# Editing a minibinder against a glyoxalase family protein

Target, a glyoxalase family protein from Alphaproteobacteria: MTTQPIVVWAEIPVKDLKTSISFYDSVFGYRTEIDSSAPFAVLNGSTAGVGANLFQSDDTGTRGNVIHFAVDGTCEAAADRVRSAGGQVLGEAVEIPAGRFIMALDLDGNQIGLFQPHAA

Starting binder, 65 residues: SILMKPLEEMTPEEVRHVHVHLLIAERLALNAGDERAYAEAKRDLAEFRALMRRYYRKRGIKLPQ

Predicted starting complex, target first:
């Protein structure tokens, strides 16, 4: 059937949404607006492939982007492998209608998402 | 149910991650041409956005409109 891309989403922490929206729009030709419901902005370019958002954060100097990965099998099994490999798991699975996810840290403290799509 | 626990018990980071994962589901359904999954994801996003507007308002975060 279909295979998941390795990366399914990227989140980019920024100090100021308006300033950063202007930056990305001018560099890449996007037409991005701040979400009406959250301090958040989905970069508005192509709808093909993997998406990305900006989010407001005061901690941009010490934290990088948050990359969400598709996992095979359950996100719990992937979390076990994170622990076995020396990473850190940041909570329990969160269930949404489209699937489940667990947040974790890799060996270098990068925050990553372990996304388990719904089997349908 | 979109939420695993009461909205008031969620941190802003937890709320953001739920939001992101609903966006992921929408994007994957769109790219796969799965019209049923896409419609479900859009409905779930609309529902969660209403919850987020209340969540951030209670915390004094100014949002557009």
């Amino acid at each position: 059937m279909t295979t998941q891309p390795i990366v399914v989403w990227a989140e980019i922490p920024v100090k100021d949404l308006k300033t950063s929206i202007s930056f990305y729009d001018s560099v890449f030709g996007y037409r991005t607006e701040i979400d009406s419901s959250a301090p958040f902005a989905v970069l508005n370019g192509s709808t093909a492939g993997v998406g990305a958002n900006l989010f407001q954060s005061d901690d941009t100097g010490t934290r990088g982007n948050v990359i969400h990965f598709a996992v095979d099998g359950t996100c719990e099994a992937a979390a076990d492998r994170v622990r076995s490999a020396g990473g850190q798991v940041l909570g329990e699975a969160v269930e949404i209608p489209a699937g489940r996810f667990i947040m974790a840290l890799d060996l270098d403290g990068n925050q990553i998402g372990l996304f388990q799509p719904h089997a349908a | 149910s979109i939420l695993m626990k009461p909205l008031e018990e969620m941190t802003p980071e937890e709320v953001r991650h739920v939001h992101v994962h609903l966006l992921i589901a929408e994007r994957l359904a769109l790219n796969a041409g799965d019209e049923r999954a896409y419609a479900e994801a859009k409905r779930d996003l609309a529902e969660f956005r209403a919850l987020m507007r209340r969540y951030y308002r209670k915390r004094g975060i100014k949002l557009p409109q």

The site spans target strands bearing Trp9, Phe40, His68, Phe101 and Phe115, with loops around Ser37, Gly49 and Pro97. The binder's first helix lies across the strands, and its second reaches the loops. All structures and outcomes here are computed, not measured. Each mutant is built on, and compared with, the best design so far, called the reference.

## Leu23→Ile

Would you expect Leu23→Ile to destabilise the complex?

Prediction: Yes, severely. Leu23, in the first helix, nestles against target Trp9, Phe40 and Val42, but the mutant has no reliable bound model. Isoleucine is equally hydrophobic, so its branching near the backbone may be the problem.

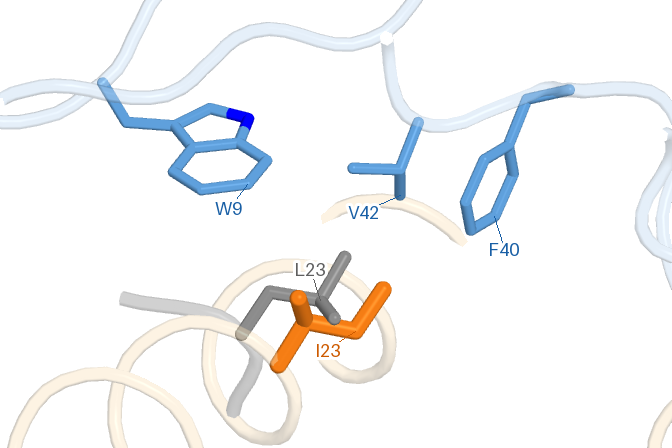
Leu23→Ile beside target Trp9, Phe40 and Val42, with the old side chain gray, the new one orange and target residues blue. Throughout, dashed lines are the polar contacts of just the one model drawn; the discussion ignores those that don't recur across predictions.

## Glu13→Leu/Val20→Gln/Ile24→Phe

Would this mutant bind more weakly than the reference, or more strongly?

Prediction: Much more weakly, with no dependable placement. Leucine cannot keep Glu13's salt bridge to target Arg63. The other edits put polarity and bulk against target Trp9 and His68, so any of them could be responsible.

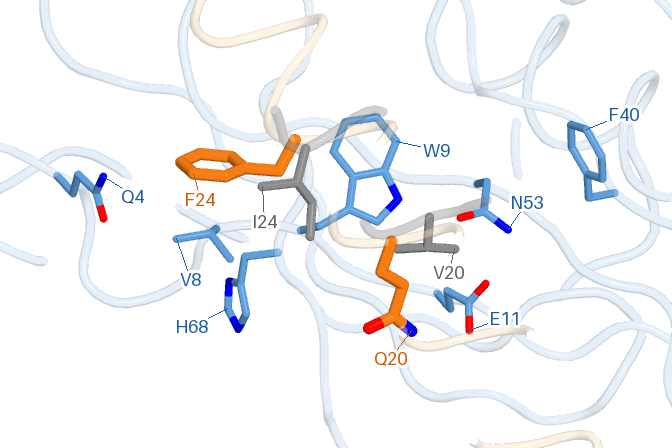
Val20→Gln and Ile24→Phe near target Val8, Trp9, Phe40 and His68.

## Arg49→Tyr

How does Arg49→Tyr compare with the reference?

Prediction: It binds far more weakly, and its position is uncertain. Arg49, in the second helix, pairs with target Asp35 and touches Ser37. Losing that positive charge is a plausible cause.

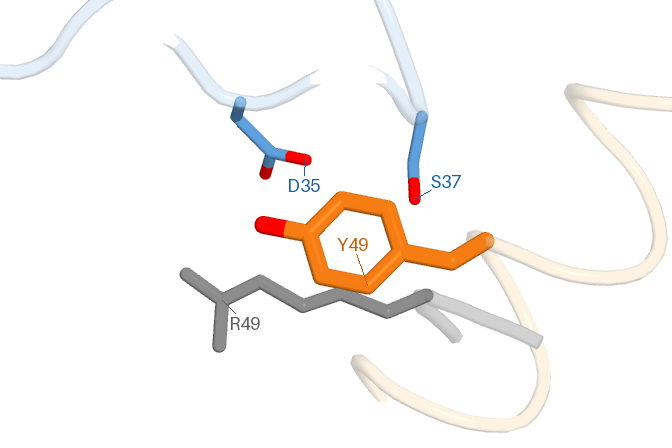
Arg49→Tyr beside target Asp35 and Ser37.

## Met4→Asn/Leu22→Phe/Ala37→Arg

Which way does binding move with these edits?

Prediction: Upward, making this the new reference. In the opening loop, Asn4 keeps methionine's contact with target Val94 and adds hydrogen bonds to the Glu95 backbone. Phe22 rests on target Ile96 and Pro97, which leucine only grazes, and Arg37 newly reaches target Ala120. The larger footprint may explain the gain, though no edit is isolated.

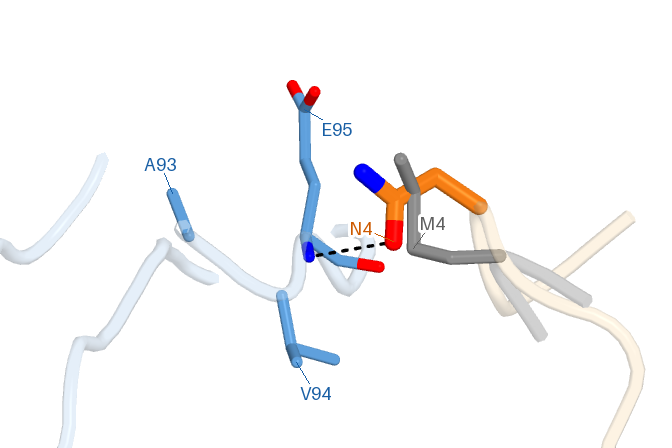
Met4→Asn beside target Ala93, Val94 and Glu95.

## Tyr56→Leu

Does Tyr56→Leu favour binding or disfavour it?

Prediction: It strongly disfavours it. Tyr56, in the second helix, covers target Ser37, Ala38 and Pro39, whereas leucine merely brushes Ser37 and Ala38. A broad ring seems to suit this loop better.

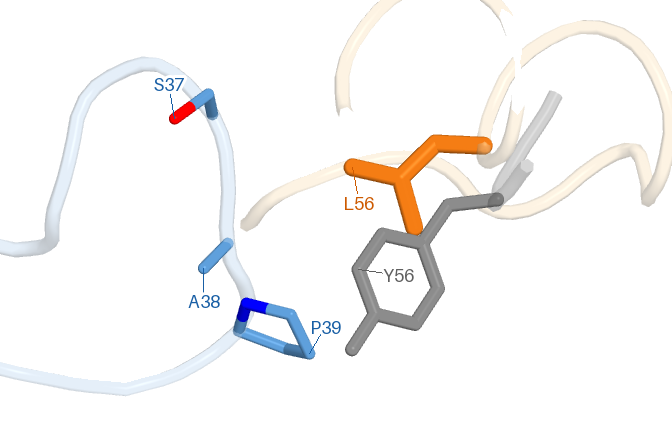
Tyr56→Leu beside target Ser37, Ala38 and Pro39.

## Ile2→Phe/Phe22→Ala/Leu23→Lys

Would you expect these edits to destabilise the complex?

Prediction: Yes, greatly, leaving no trustworthy arrangement. Ile2 and Phe22 both touch target Pro97, and alanine offers it little surface. Lys23 also brings charge to the hydrophobic patch at target Trp9, which is probably costly.

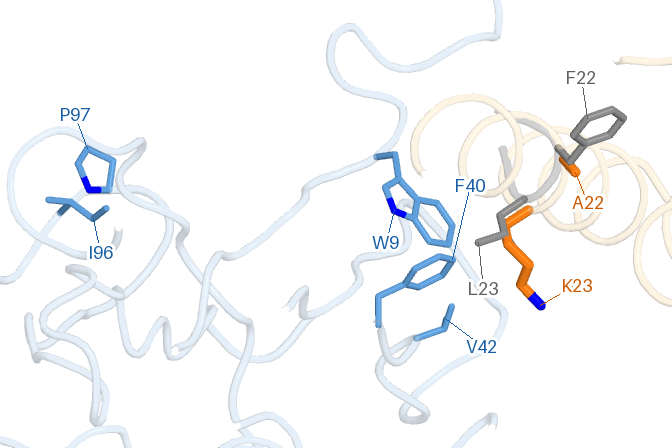
Leu23→Lys and Phe22→Ala near target Trp9, Phe40, Val42, Ile96 and Pro97.

## Val20→Tyr/Phe22→Leu/Arg27→Leu

Would this mutant be a weaker binder or a stronger one?

Prediction: Far weaker, with its placement unresolved. Tyrosine may crowd Val20's space by target Trp9 and His68. Position 22 loses its ring, and leucine cannot copy Arg27's hydrogen bonds to the backbone of target Ser46 and Thr47.

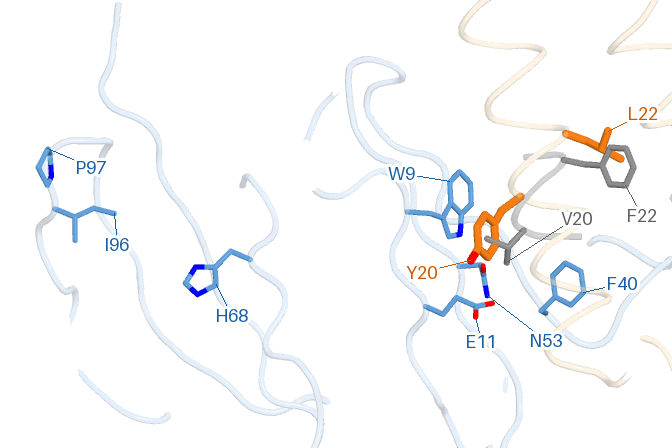
Val20→Tyr and Phe22→Leu near target Trp9, His68, Ile96 and Pro97.

## Leu23→Ser/Ile24→Lys/Arg36→Ala

How does this mutant bind relative to the reference?

Prediction: Much more weakly, and no convincing complex emerges. Binder Arg36 has no lasting target contact, so suspicion falls on the polar replacements for Leu23 and Ile24, which both cover target Trp9.

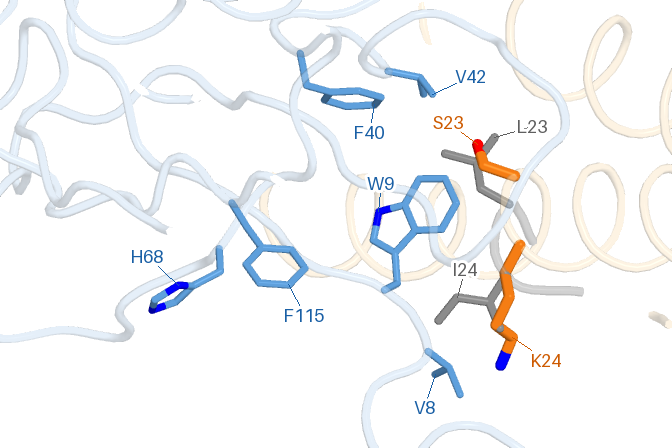
Ile24→Lys and Leu23→Ser near target Val8, Trp9, Phe40 and Phe115.

## Glu13→Arg/His17→Val/Phe22→Ile

In which direction do these edits shift binding?

Prediction: Steeply downward, without a settled binding mode. Arg13 would face target Arg63 with a like charge, replacing a salt bridge. His17's ring against target Phe101 and Met103 also goes, as does Phe22's, so the cause stays open.

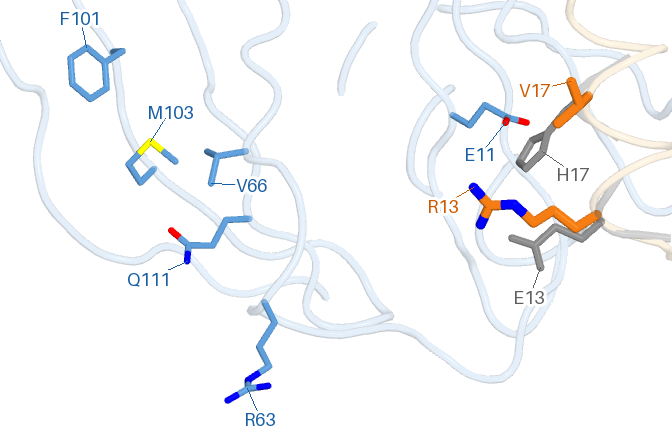
His17→Val and Glu13→Arg near target Arg63, Phe101, Met103 and Gln111.

## Leu3→Lys/Ile24→Gln/Leu28→Tyr

Do these edits help binding or hinder it?

Prediction: They hinder it badly, and the binder cannot be placed reliably. Leu3 is peripheral, but Ile24 and Leu28 both meet target Phe115. Polar glutamine and bulkier tyrosine may fit that surface poorly.

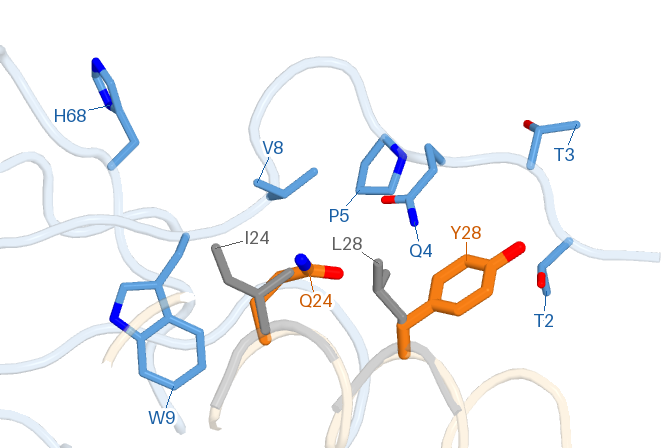
Ile24→Gln and Leu28→Tyr near target Val8, Trp9 and His68.

## Ala25→Trp/Tyr56→Phe/Gln65→Tyr

Should these edits destabilise the complex?

Prediction: Yes. Ala25 hardly reaches target Ala98, while tryptophan spreads onto it, Gly99, Phe115, Pro117 and His118. However, Phe56 loses target Ala38, and Tyr65 gives up a backbone hydrogen bond to target Lys18. Added contact at one spot need not improve the whole.

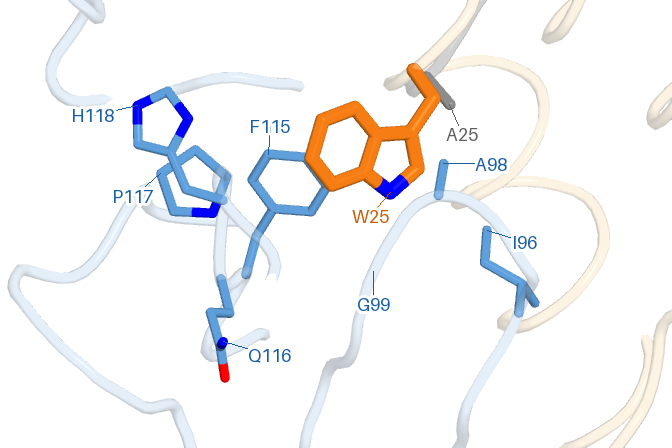
Ala25→Trp near target Ala98, Phe115, Pro117 and His118.

## His21→Ala

Would His21→Ala bind more weakly or more strongly?

Prediction: More strongly, so it becomes the reference. In the first helix, alanine keeps contact with target Phe101 and Phe115 but surrenders histidine's hydrogen bond to target His68. Elsewhere, binder His19 gains a hydrogen bond to target Asp35. A small, helix-friendly residue may let the helix seat better.

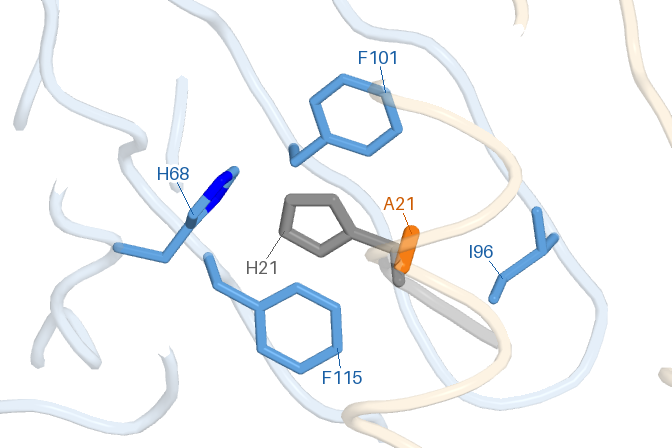
His21→Ala beside target His68, Ile96, Phe101 and Phe115.

## Leu3→Glu/Ile24→Val/Arg27→Ser

How does this mutant's binding compare with the reference's?

Prediction: It is far weaker. Glu3 puts a like charge near target Glu95, and binder Asn4 loses its backbone-to-backbone bond there. Val24 no longer reaches target His68. Of arginine's contacts with target Trp9 and the Gly45–Gly49 loop, Ser27 retains only a hydrogen bond to Gly49. Each change may contribute.

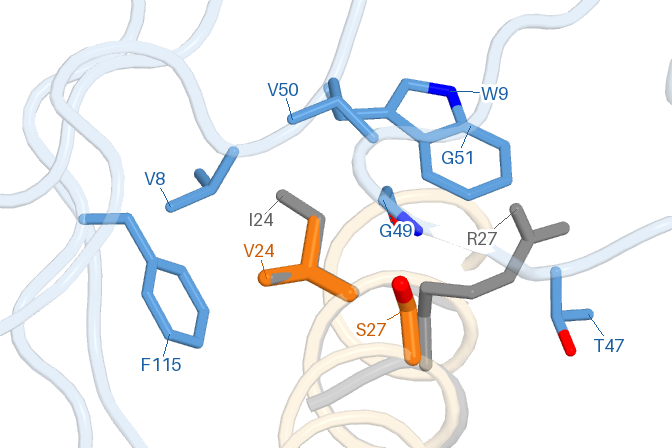
Arg27→Ser and Ile24→Val near target Trp9, Thr47, Gly49 and Phe115.

## Leu3→Val/Arg16→Ile/Met52→Gln

Which way do these edits move binding?

Prediction: Upward, and the reference takes on all three. Ile16 still touches target Phe40. It gives up arginine's salt bridge to target Glu11 and contact with Phe55, but removes a positive charge near target Arg63. Gln52 keeps contact with target Ala38 and adds a hydrogen bond to Ser37, while Val3 stays peripheral. Less repulsion or the new bond could account for the gain.

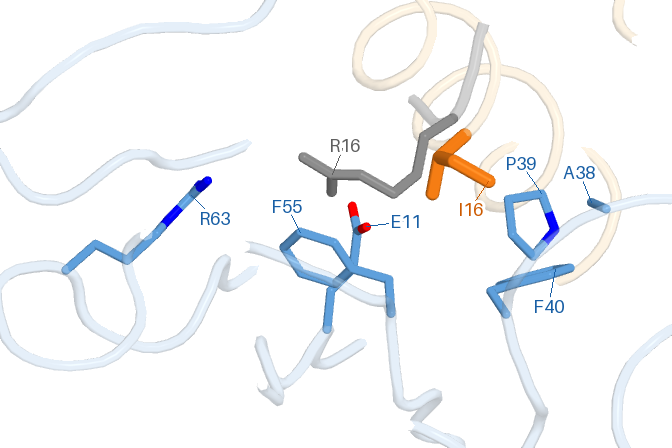
Arg16→Ile near target Glu11, Phe40, Phe55 and Arg63.

## Ala50→Pro

Does Ala50→Pro favour binding or disfavour it?

Prediction: Neither, it seems, and the reference keeps alanine. Neither residue makes steady contact with the target. Proline often disrupts helices, and the contacts do not explain why the second helix tolerates it.

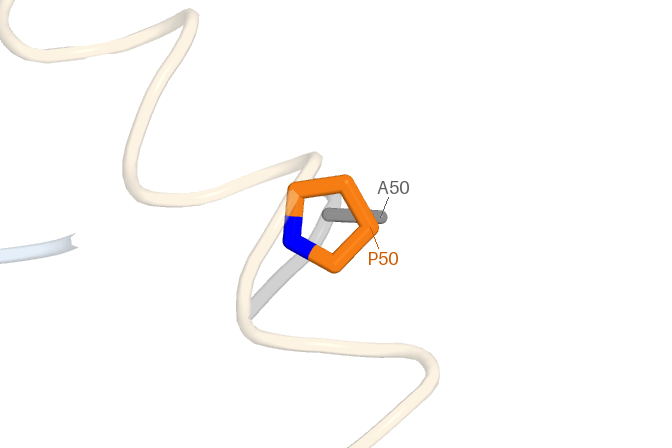
Ala50→Pro, with no target residue close enough to be drawn.

## Ile16→Trp/Ala21→Val/Leu63→Phe

Would you expect these edits to destabilise the complex?

Prediction: Yes, substantially. Yet each larger residue touches more of the target: Trp16 adds Glu11 and Phe55, Val21 adds Ile96 and Phe115, and Phe63 adds Ser36 and Pro39. Binder His17 and Arg27 lose hydrogen bonds to target Gln111 and Ser46 respectively, so the bulk may displace the helix, though the contacts do not settle this.

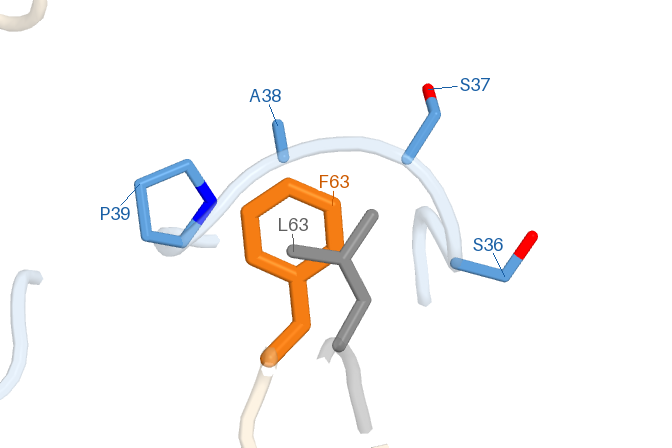
Leu63→Phe beside target Ser36, Ser37, Ala38 and Pro39.

## His17→Leu/Arg27→Ser/Arg37→Lys

Would this mutant bind more weakly or more strongly?

Prediction: Much more weakly, with no credible bound structure. Leucine cannot supply His17's hydrogen bonds to target Glu11 and Gln111, and serine lacks Arg27's reach toward target Ser46. Lysine keeps Arg37's charge but may miss its bond to the target's Ala119 backbone.

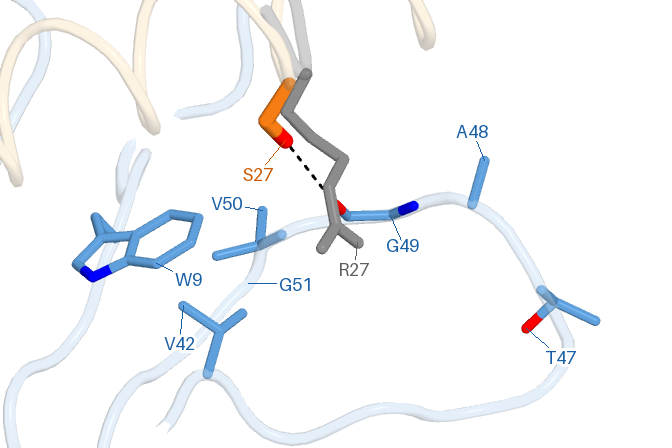
Arg27→Ser near target Trp9, Thr47 and Gly49.

## The resulting design

The best design carries Leu3→Val/Met4→Asn/Arg16→Ile/His21→Ala/Leu22→Phe/Ala37→Arg/Met52→Gln. It is predicted to bind far better than the starting binder, with a confidently modelled interface.

Final binder: SIVNKPLEEMTPEEVIHVHVAFLIAERLALNAGDERRYAEAKRDLAEFRALQRRYYRKRGIKLPQ

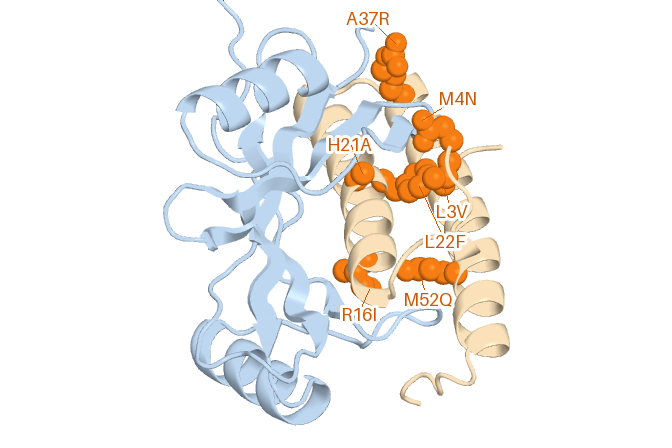
The whole final complex, with the target pale blue, the binder pale orange and side chains that differ from the start as orange spheres.

## What this target wants

The predictions favour closely fitted aliphatic side chains, binder Val20, Leu23 and Ile24, around target Trp9. They also favour a small residue at binder position 21 and, more tentatively, a ring at 22 against target Ile96 and Pro97.

Around that core, they favour binder Arg49 opposite target Asp35, Tyr56 over the target's Ser37–Pro39 loop, Glu13 opposite target Arg63, and hydrogen bonding from binder His17 and Arg27. Binder Asn4, Ile16, Arg37 and Gln52 belong to improved designs but lack individual tests. Single edits give the firmest evidence, supporting Ala21, Leu23, Arg49 and Tyr56.

The predictions discourage polar or oversized residues in the core, like charges near target Arg63 or Glu95, and adding bulk merely to touch more surface.